# A nanobody against an Oenococcus Gcp-like protein

An arginine stood out on one helix of the site, amid largely nonpolar neighbours and beside a glycine-rich loop. The target was a Gcp-like domain-containing protein from Oenococcus, possibly just one domain of it, and the binder was a nanobody. All structures, and all judgements of whether binding rose, fell or held, were computed rather than measured.

Target: MKILSIDTSGSSLNVGLLDSSTGLFFAHEHTKDEARTHSMKILPAIQALMTKAGWSFDQLDRIALTAGPGSFTGLRIGAAVAKMIAGQTFAELVPVSTLEMIALSARLSAADPNTTSYLPMINARNHNVFAAICRPGKPLDDEGHWPFADFLSKAPKNSIFVFEQGTGDDFKAEIQTAGLKFIEQPSEKLIDAKLLAQQGLSAARADADSFAPRYLRKTAAEMAWLKKHPDAGDGDYAKYVSEV

Starting nanobody: QVQLQESGGGLVQAGGSLRLSCAASGNTDSIIVDGWYRQAPGKERELVASITAGVYTLYADSVKGRFTISRDNAKNTVYLQMNSLKPEDTAVYYCAAITDNGGRGPVDFDNLFDYWGQGTQVTVSS

The predicted pose of the binder on its target:
């Protein structure tokens, strides 16, 4: 399978090409001269990788991309580019949670990957976070938009918070007071482009019928709230929790 | 707020050409992606061309080599030059824009474009 991976959720552009039959992988090289935005970088980066691999767009089987949470503008640029490429080809779109990718990427370099819980988080302003609990060998749990104190109270013992360098300064003292650890990752390492492409290998993740937004799993509490508020949209639960 | 207005649609014989225009007004500096969609009767709306950052173009296979998207930044206008038109190109054509409004959250992949024009009919007779 030939897979293009795209992450535009954070400050850096993470793009890769994977040939799963050979294990061959090419990644976008981050440069120091970055006056450009995601809108200026994404297509040149993809084209440079395709040229390096000797591939044409019609050879792609899948496009795996982060669906959020994250930079709303960055995510929409990535999604628009991905949909246009998929519309030219038979490639399937595989949306992946940004929080899932942060947790999986952190686990790559872990000394104790089978015993440590990771708490991927994205600063959501007003002392709120997008966050989830990633227990060893388990899918994400409690993925949502939380007041930080509430999310912190649910953290398993020996958990490690993971967030982009420079985005979590307001939370560090609270994490340390709770007896927990954190990892800061530069944005180019926060989401591993190869792991993202590998998430695209699962045929069960390619919902071809609707391309339904699978970009954020709702918690049991959020699902119960939505049943009581049928006119509510995505994100309204987070506003309700923040106000209470 | 951004308003989009299409023009340049009409009736044309197969093999002919049309140029669609999409004039933008309001907060046009916030636009980051321009797109042209079309919807034929009984079909789903499809993205046929996009221009990112006013420079980088992508096309659907069905129009590649025949259609050209471009942007005049001074006029805040996006064009779709349609050459070698076929009866299959008959549709209502919509321009659309993605804007940079900031914020954070998950993205809805089925609703990427923030602003839409009212549409212009293109009819290609055999």
């Amino acid at each position: 399978m030939k897979i293009l991976s795209i992450d535009t959720s954070g400050s850096s552009l993470n793009v890769g090409l994977l040939d799963s039959s050979t294990g061959l992988f090419f990644a976008h090289e981050h440069t120091k001269d970055e006056a450009r935005t995601h809108s200026m970088k994404i297509l040149p980066a993809i084209q440079a990788l395709m040229t390096k691999a000797g591939w044409s767009f019609d050879q792609l089987d899948r496009i795996a991309l982060t669906a959020g949470p994250g930079s709303f503008t960055g995510l929409r640029i990535g999604a628009a580019v991905a949909k246009m490429i998929a519309g030219q080809t038979f490639a399937e779109l595989v949306p992946v949670s940004t929080l899932e990718m942060i947790a999986l990427s952190a686990r790559l370099s872990a000394a104790d990957p089978n015993t440590t819980s990771y708490l991927p988080m994205i600063n959501a302003r007003n002392h709120n976070v997008f966050a989830a609990i990633c227990r060893p060998g388990k899918p994400l749990d409690d993925e949502g938009h939380w007041p930080f104190a509430d999310f912190l109270s649910k953290a398993p013992k020996n958990s490690i918070f993971v967030f982009e360098q420079g985005t979590g300064d307001d939370f560090k003292a609270e994490i340390q007071t709770a007896g927990l650890k954190f990892i800061e990752q530069p944005s180019e390492k926060l989401i591993d482009a190869k792991l993202l492409a590998q998430q695209g290998l699962s045929a069960a993740r390619a919902d071809a019928d609707s391309f339904a937004p699978r970009y954020l799993r709702k918690t049991a509490a959020e699902m119960a709230w939505l049943k009581k508020h049928p006119d509510a949209g995505d994100g309204d639960y987070a506003k309700y929790v923040s106000e209470v | 707020q951004v308003q989009l207005q299409e023009s340049g649609g009409g009736l044309v014989q197969a093999g002919g050409s049309l140029r669609l225009s999409c004039a933008a007004s309001g907060n046009t500096d916030s636009i980051i992606v321009d797109g042209w969609y079309r919807q034929a009767p009984g079909k789903e709306r499809e993205l046929v061309a996009s221009i990112t950052a006013g420079v980088y173009t992508l096309y659907a296979d069905s129009v590649k080599g025949r259609f050209t998207i471009s942007r005049d930044n001074a006029k805040n206008t996006v064009y779709l030059q349609m050459n070698s038109l076929k009866p299959e190109d008959t549709a209502v054509y919509y321009c659309a824009a993605i804007t940079d409004n900031g914020g954070r959250g998950p993205v809805d992949f089925d609703n990427l474009f923030d602003y839409w024009g009212q549409g212009t009919q293109v009819t290609v007779s055999s």

Numbering runs sequentially along each chain, not by an antibody scheme. At the start, the binder's CDR3 surrounded that arginine, Arg76, and followed the target loop from Ala67 to Phe72. CDR2 covered a helical patch around target Met40, Leu43 and Met84. Each variant was built on the current lead, initially the starting nanobody, and compared with it.

1. A53S changed a CDR2 alanine that rested on target Ser39 and Met40. The predicted binding call was no change, and the lead stayed. Serine kept only the Met40 contact, and its small size probably made it easy to accommodate.

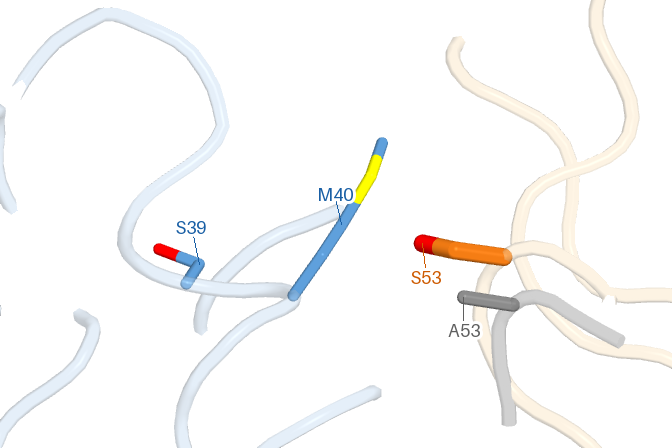
A53S beside target Ser39 and Met40, with the old side chain gray, the new one orange and target residues blue. Here and below, any dashes link polar atoms that lie close in one sampled model; the text goes by what most predictions agree on, which may be fewer bonds.

2. G105P/P106E altered CDR3, where Gly105 made a backbone hydrogen bond with target Gly70 and Pro106 lay against target Tyr215. Against the current lead, the variant lost heavily on predicted affinity. No reliable binding arrangement emerged. Proline lacks an amide hydrogen and glutamate is costly to bury, so either could have been responsible.

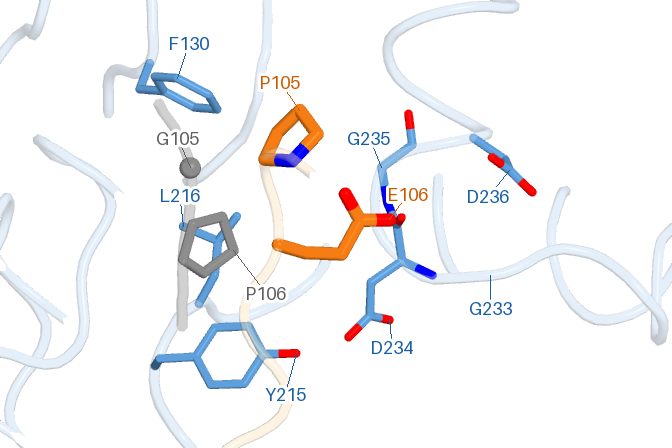
G105P/P106E laid onto the earlier design's pose, near target Phe130, Tyr215 and Leu216.

3. G103D/D108G replaced two CDR3 residues: Gly103, whose backbone bonded to that of target Phe72, and Asp108, which grazed target Pro213. The pair severely compromised predicted affinity. The complex could not be modelled with confidence. Removing one glycine and adding another may have changed the loop's preferred shape.

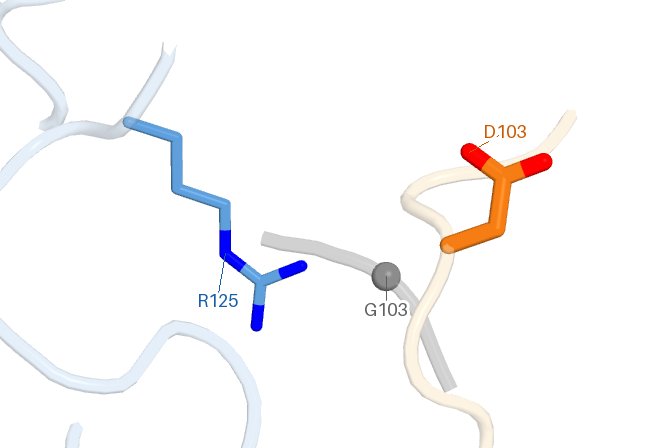
G103D shown with target Arg125.

4. T52I/G105S changed Thr52, which touched target Ser39 from CDR2, and Gly105, the backbone partner of target Gly70. The computed verdict was a probable impairment. Ile52 still touched Ser39, but Ser105 found no stable partner and the binder shifted. Binder Gly103 lost its bond to Phe72, Arg104 left Gly70, and Asp61 left Gln88. A side chain at 105 may have disturbed the close backbone pairing, although the substitutions were not tested separately.

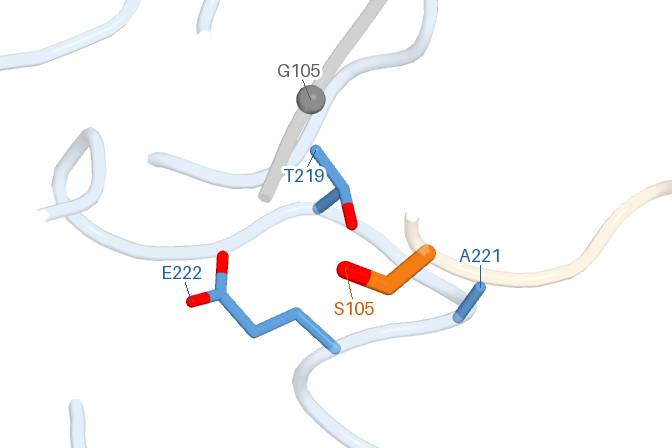
G105S with the old binder laid onto the new pose, near target Thr219, Ala221 and Glu222.

5. Y56F removed the hydroxyl from a CDR2 tyrosine that hydrogen-bonded to the backbone of target Met40 and packed against Met40, Leu43 and Pro44. The prediction flagged it as probably looser than the current lead. Phenylalanine kept the packing on Met40 and Pro44 but lost both the bond and Leu43, suggesting that the ring alone fitted less well.

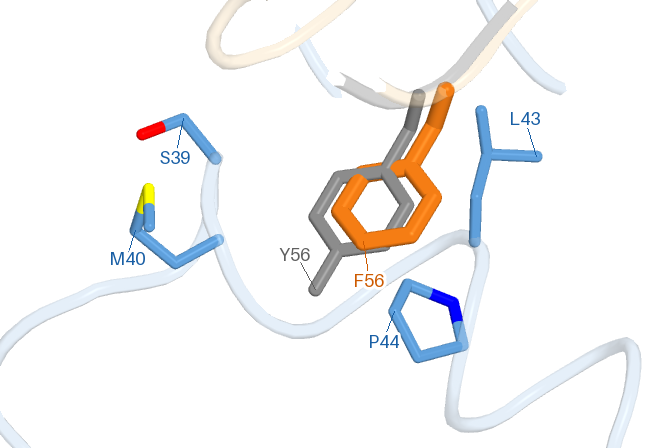
Y56F among target Ser39, Met40, Leu43 and Pro44.

6. I32Y/D100K replaced CDR1 Ile32, which sat on target Ile77, and CDR3 Asp100, which packed against and hydrogen-bonded to target Thr73. The predicted binding call was a large loss. No dependable pose was found. Crowding by tyrosine and the charge reversal at 100 were both plausible causes.

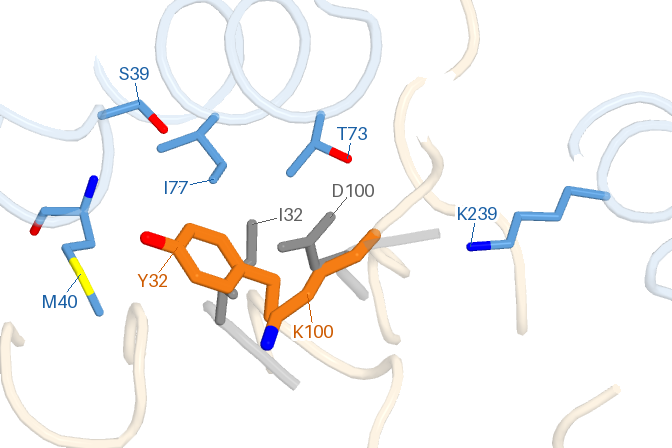
I32Y/D100K with target Met40, Thr73, Ile77 and Lys239.

7. D114E lengthened the CDR3 aspartate that formed a salt bridge with target Arg76. On modelled affinity, the variant fell far behind the current lead. Its placement on the target became uncertain. Because the charge was unchanged, the likely problem was geometry: one extra methylene may have misplaced the carboxylate or unsettled the loop.

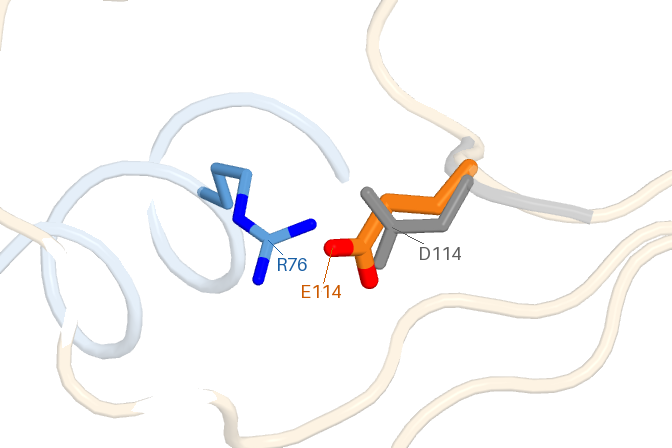
D114E laid onto the earlier design's pose, beside target Arg76.

8. Y56L put an aliphatic side chain in place of the tyrosine spanning target Met40, Leu43 and Pro44. The substitution compromised predicted affinity. Leucine reached only Leu43 and made no hydrogen bond. It and phenylalanine each covered just part of the patch, which suggested that tyrosine's full reach mattered.

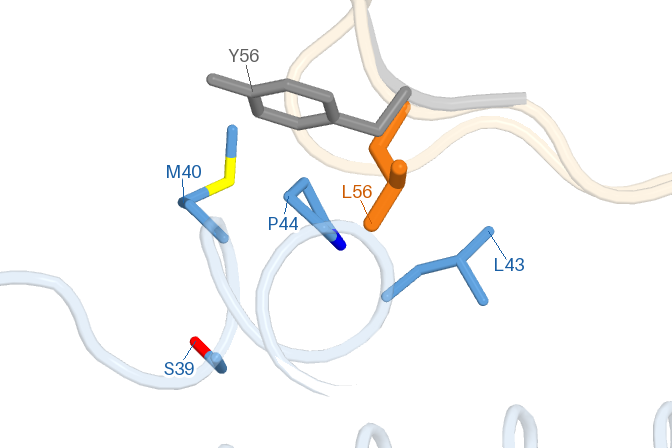
Y56L with the old binder laid onto the new pose, near target Met40, Leu43 and Pro44.

9. T99V/P106V changed CDR3 Thr99, whose backbone bonded to target Arg76, and Pro106, which touched target Tyr215. The computed verdict was a probable improvement, and this variant became the current lead. Val99 preserved the backbone bond, while Val106 packed against Gly68, Pro69 and Phe211 as well as Tyr215. Binder Phe109 also gained target Ala208. This broader nonpolar contact may have helped, though neither valine was tested alone. The gain came even though binder Asp61 left Gln88, and binder Asp108 and Asp110 approached the like-charged target Asp209.

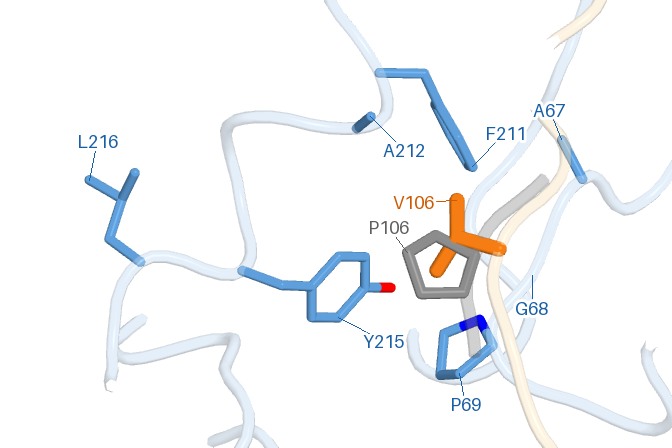
P106V among target Gly68, Pro69, Phe211 and Tyr215.

10. I98V/R104S shortened two CDR3 residues, Ile98 on target Arg76 and Arg104 on target Gly70. The pair was flagged as probably looser than the current lead in the calculation. Val98 stayed on Arg76, whereas Ser104 touched Phe130 instead of Gly70. Binder Ser50 gained packing on Met84, but Ile32 left Thr73 and Ala53 left Met40. The smaller side chains may have let the binder settle less snugly.

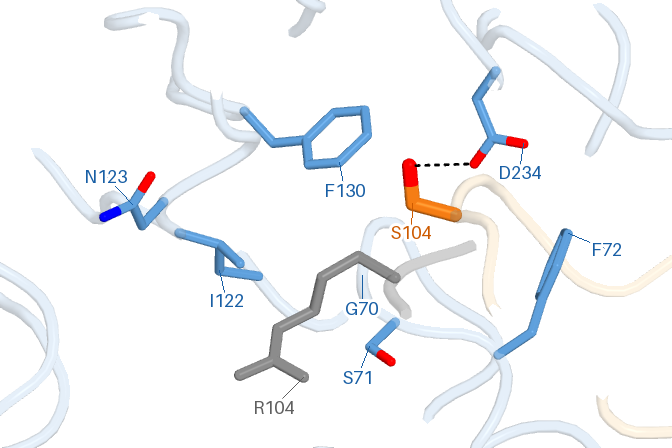
R104S near target Gly70, Phe72 and Phe130.

11. Y56F was tried on the valine-bearing lead, where Tyr56 packed against target Met40, Leu43 and Pro44 without the earlier hydrogen bond. The predicted binding call was a loss. Phenylalanine again missed Leu43, so tyrosine's advantage probably involved packing and not just that bond.

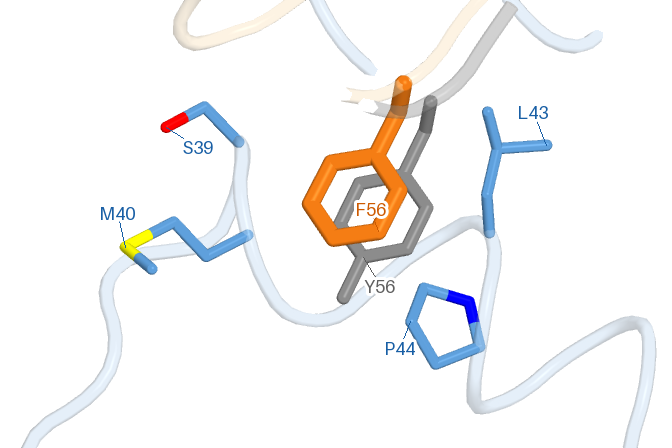
Y56F in the valine-bearing design, with target Met40, Leu43 and Pro44.

12. F109Y added a hydroxyl to a CDR3 ring nestled among target Leu65, Ala79, Lys83, Leu93, Pro95 and Ala208. Against the current lead, the variant lost on expected affinity. Tyrosine kept the backbone bond to Lys83 but gave up packing on Lys83, Leu93 and Pro95, touching Asp209 and Phe211 instead. The largely nonpolar pocket probably had no good place for the hydroxyl.

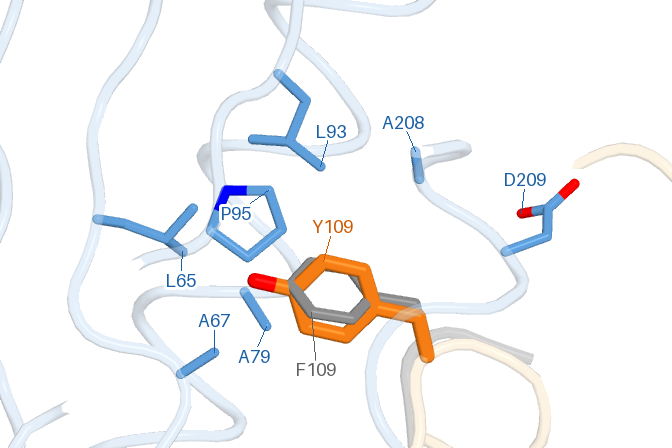
F109Y among target Leu65, Ala79, Leu93, Pro95 and Asp209.

13. T52L replaced the CDR2 threonine resting on target Ser39. The substitution boosted predicted affinity and was carried forward. Leucine made only glancing contact with Ser39, Ile42, Ile77 and Val81. A longer nonpolar side chain plausibly suited these surroundings, but such light contacts did not fully explain the gain.

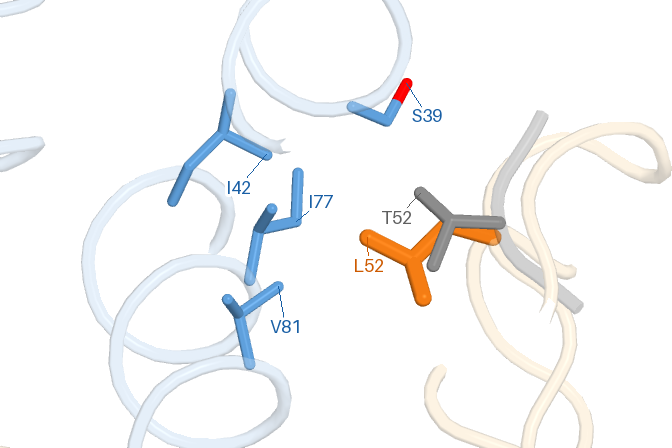
T52L near target Ser39, Ile42, Ile77 and Val81.

14. A53S was tried next to the new Leu52, with Ala53 now touching only target Met40. The computed verdict was a probable wash, and alanine stayed. Serine kept Met40 and hydrogen-bonded to Ser39, and binder Leu52 gained Leu43, while binder Arg104 lost a bond to the backbone of Asn123. The changes may have cancelled, or the new bond may merely have replaced one to water.

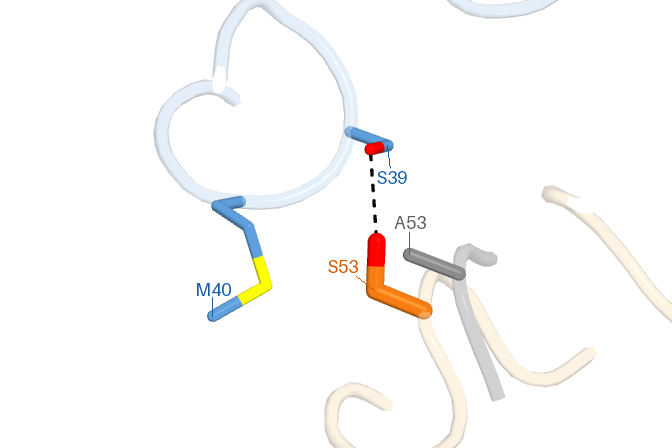
A53S in the Leu52 design, beside target Ser39 and Met40.

15. S50M enlarged a CDR2 serine that only brushed target Met84. The prediction flagged it as probably tighter, and it became the current lead. Methionine packed against Ala80, Val81 and Met84, its flexible nonpolar chain apparently filling space that serine had left open. Binder Asn101 also gained a backbone bond to Thr73, while Leu112 lost its packing on Arg76.

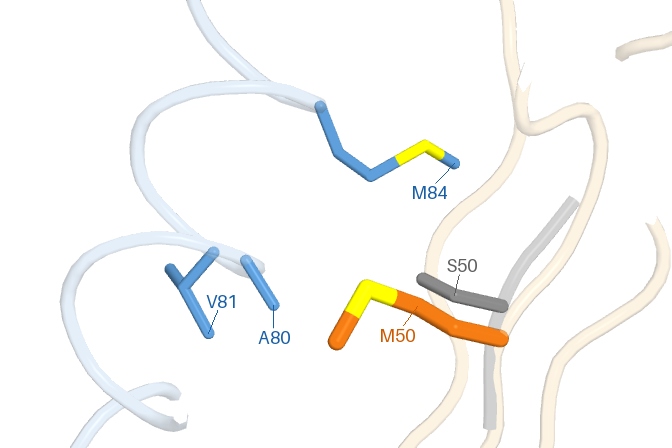
S50M against target Ala80, Val81 and Met84.

16. L58G/R104F changed CDR2 Leu58, which covered target Leu43, Val81 and Met84, and CDR3 Arg104, which lay on target Gly70. The predicted binding call was a loss. Gly58 hardly reached Met84, while Phe104 kept Gly70 and added Ile122. Binder Tyr59 lost its backbone bond to Gln88, Ala53 left Met40, and Val107 left Arg76. Stripping leucine from the nonpolar patch was a likely cause, but the effect of Phe104 could not be separated.

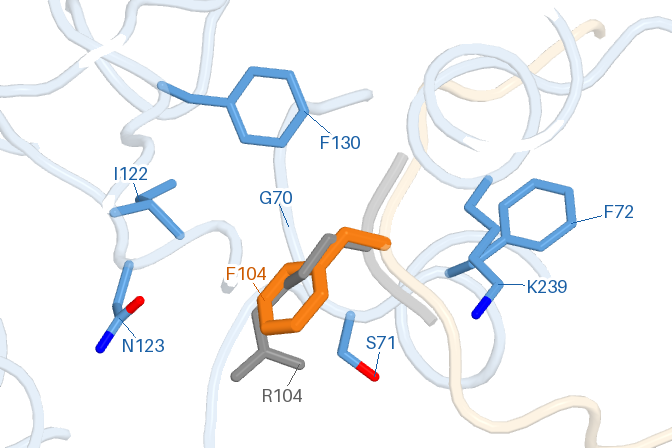
R104F near target Gly70, Phe72 and Ile122.

The best design was variant 15, carrying S50M/T52L/T99V/P106V. It was predicted to bind far better than the starting nanobody, and its interface was modelled with confidence.

Final nanobody: QVQLQESGGGLVQAGGSLRLSCAASGNTDSIIVDGWYRQAPGKERELVAMILAGVYTLYADSVKGRFTISRDNAKNTVYLQMNSLKPEDTAVYYCAAIVDNGGRGVVDFDNLFDYWGQGTQVTVSS

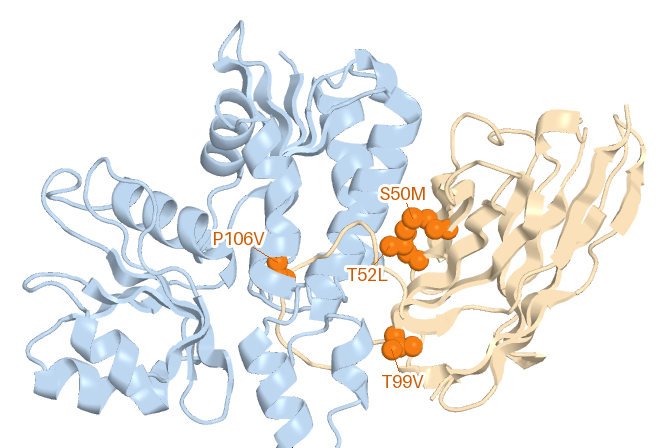
The final complex, with the target pale blue, the binder pale orange and the side chains that differ from the start as orange spheres.

On the helical patch, the predictions favored broad nonpolar coverage. Binder Met50 lay over target Ala80, Val81 and Met84, Leu52 packed on Ser39, Leu43 and Val81, and the retained Leu58 covered Leu43, Val81 and Met84. Position 56 preferred tyrosine to phenylalanine or leucine, while 53 accepted alanine or serine.

In CDR3, the predictions favored aspartate at 114 opposite target Arg76, phenylalanine at 109 in the pocket of target Leu65, Ala79, Leu93 and Pro95, and valines at 99 and 106 as a pair. Paired substitutions gave less direct support for keeping binder Gly103 and Gly105 against the target loop, along with Ile32, Ile98, Asp100 and Arg104. The models argued against lengthening the acid at 114, adding a hydroxyl at 109, shrinking the side chains on the helical patch or disturbing the CDR3 backbone pairing.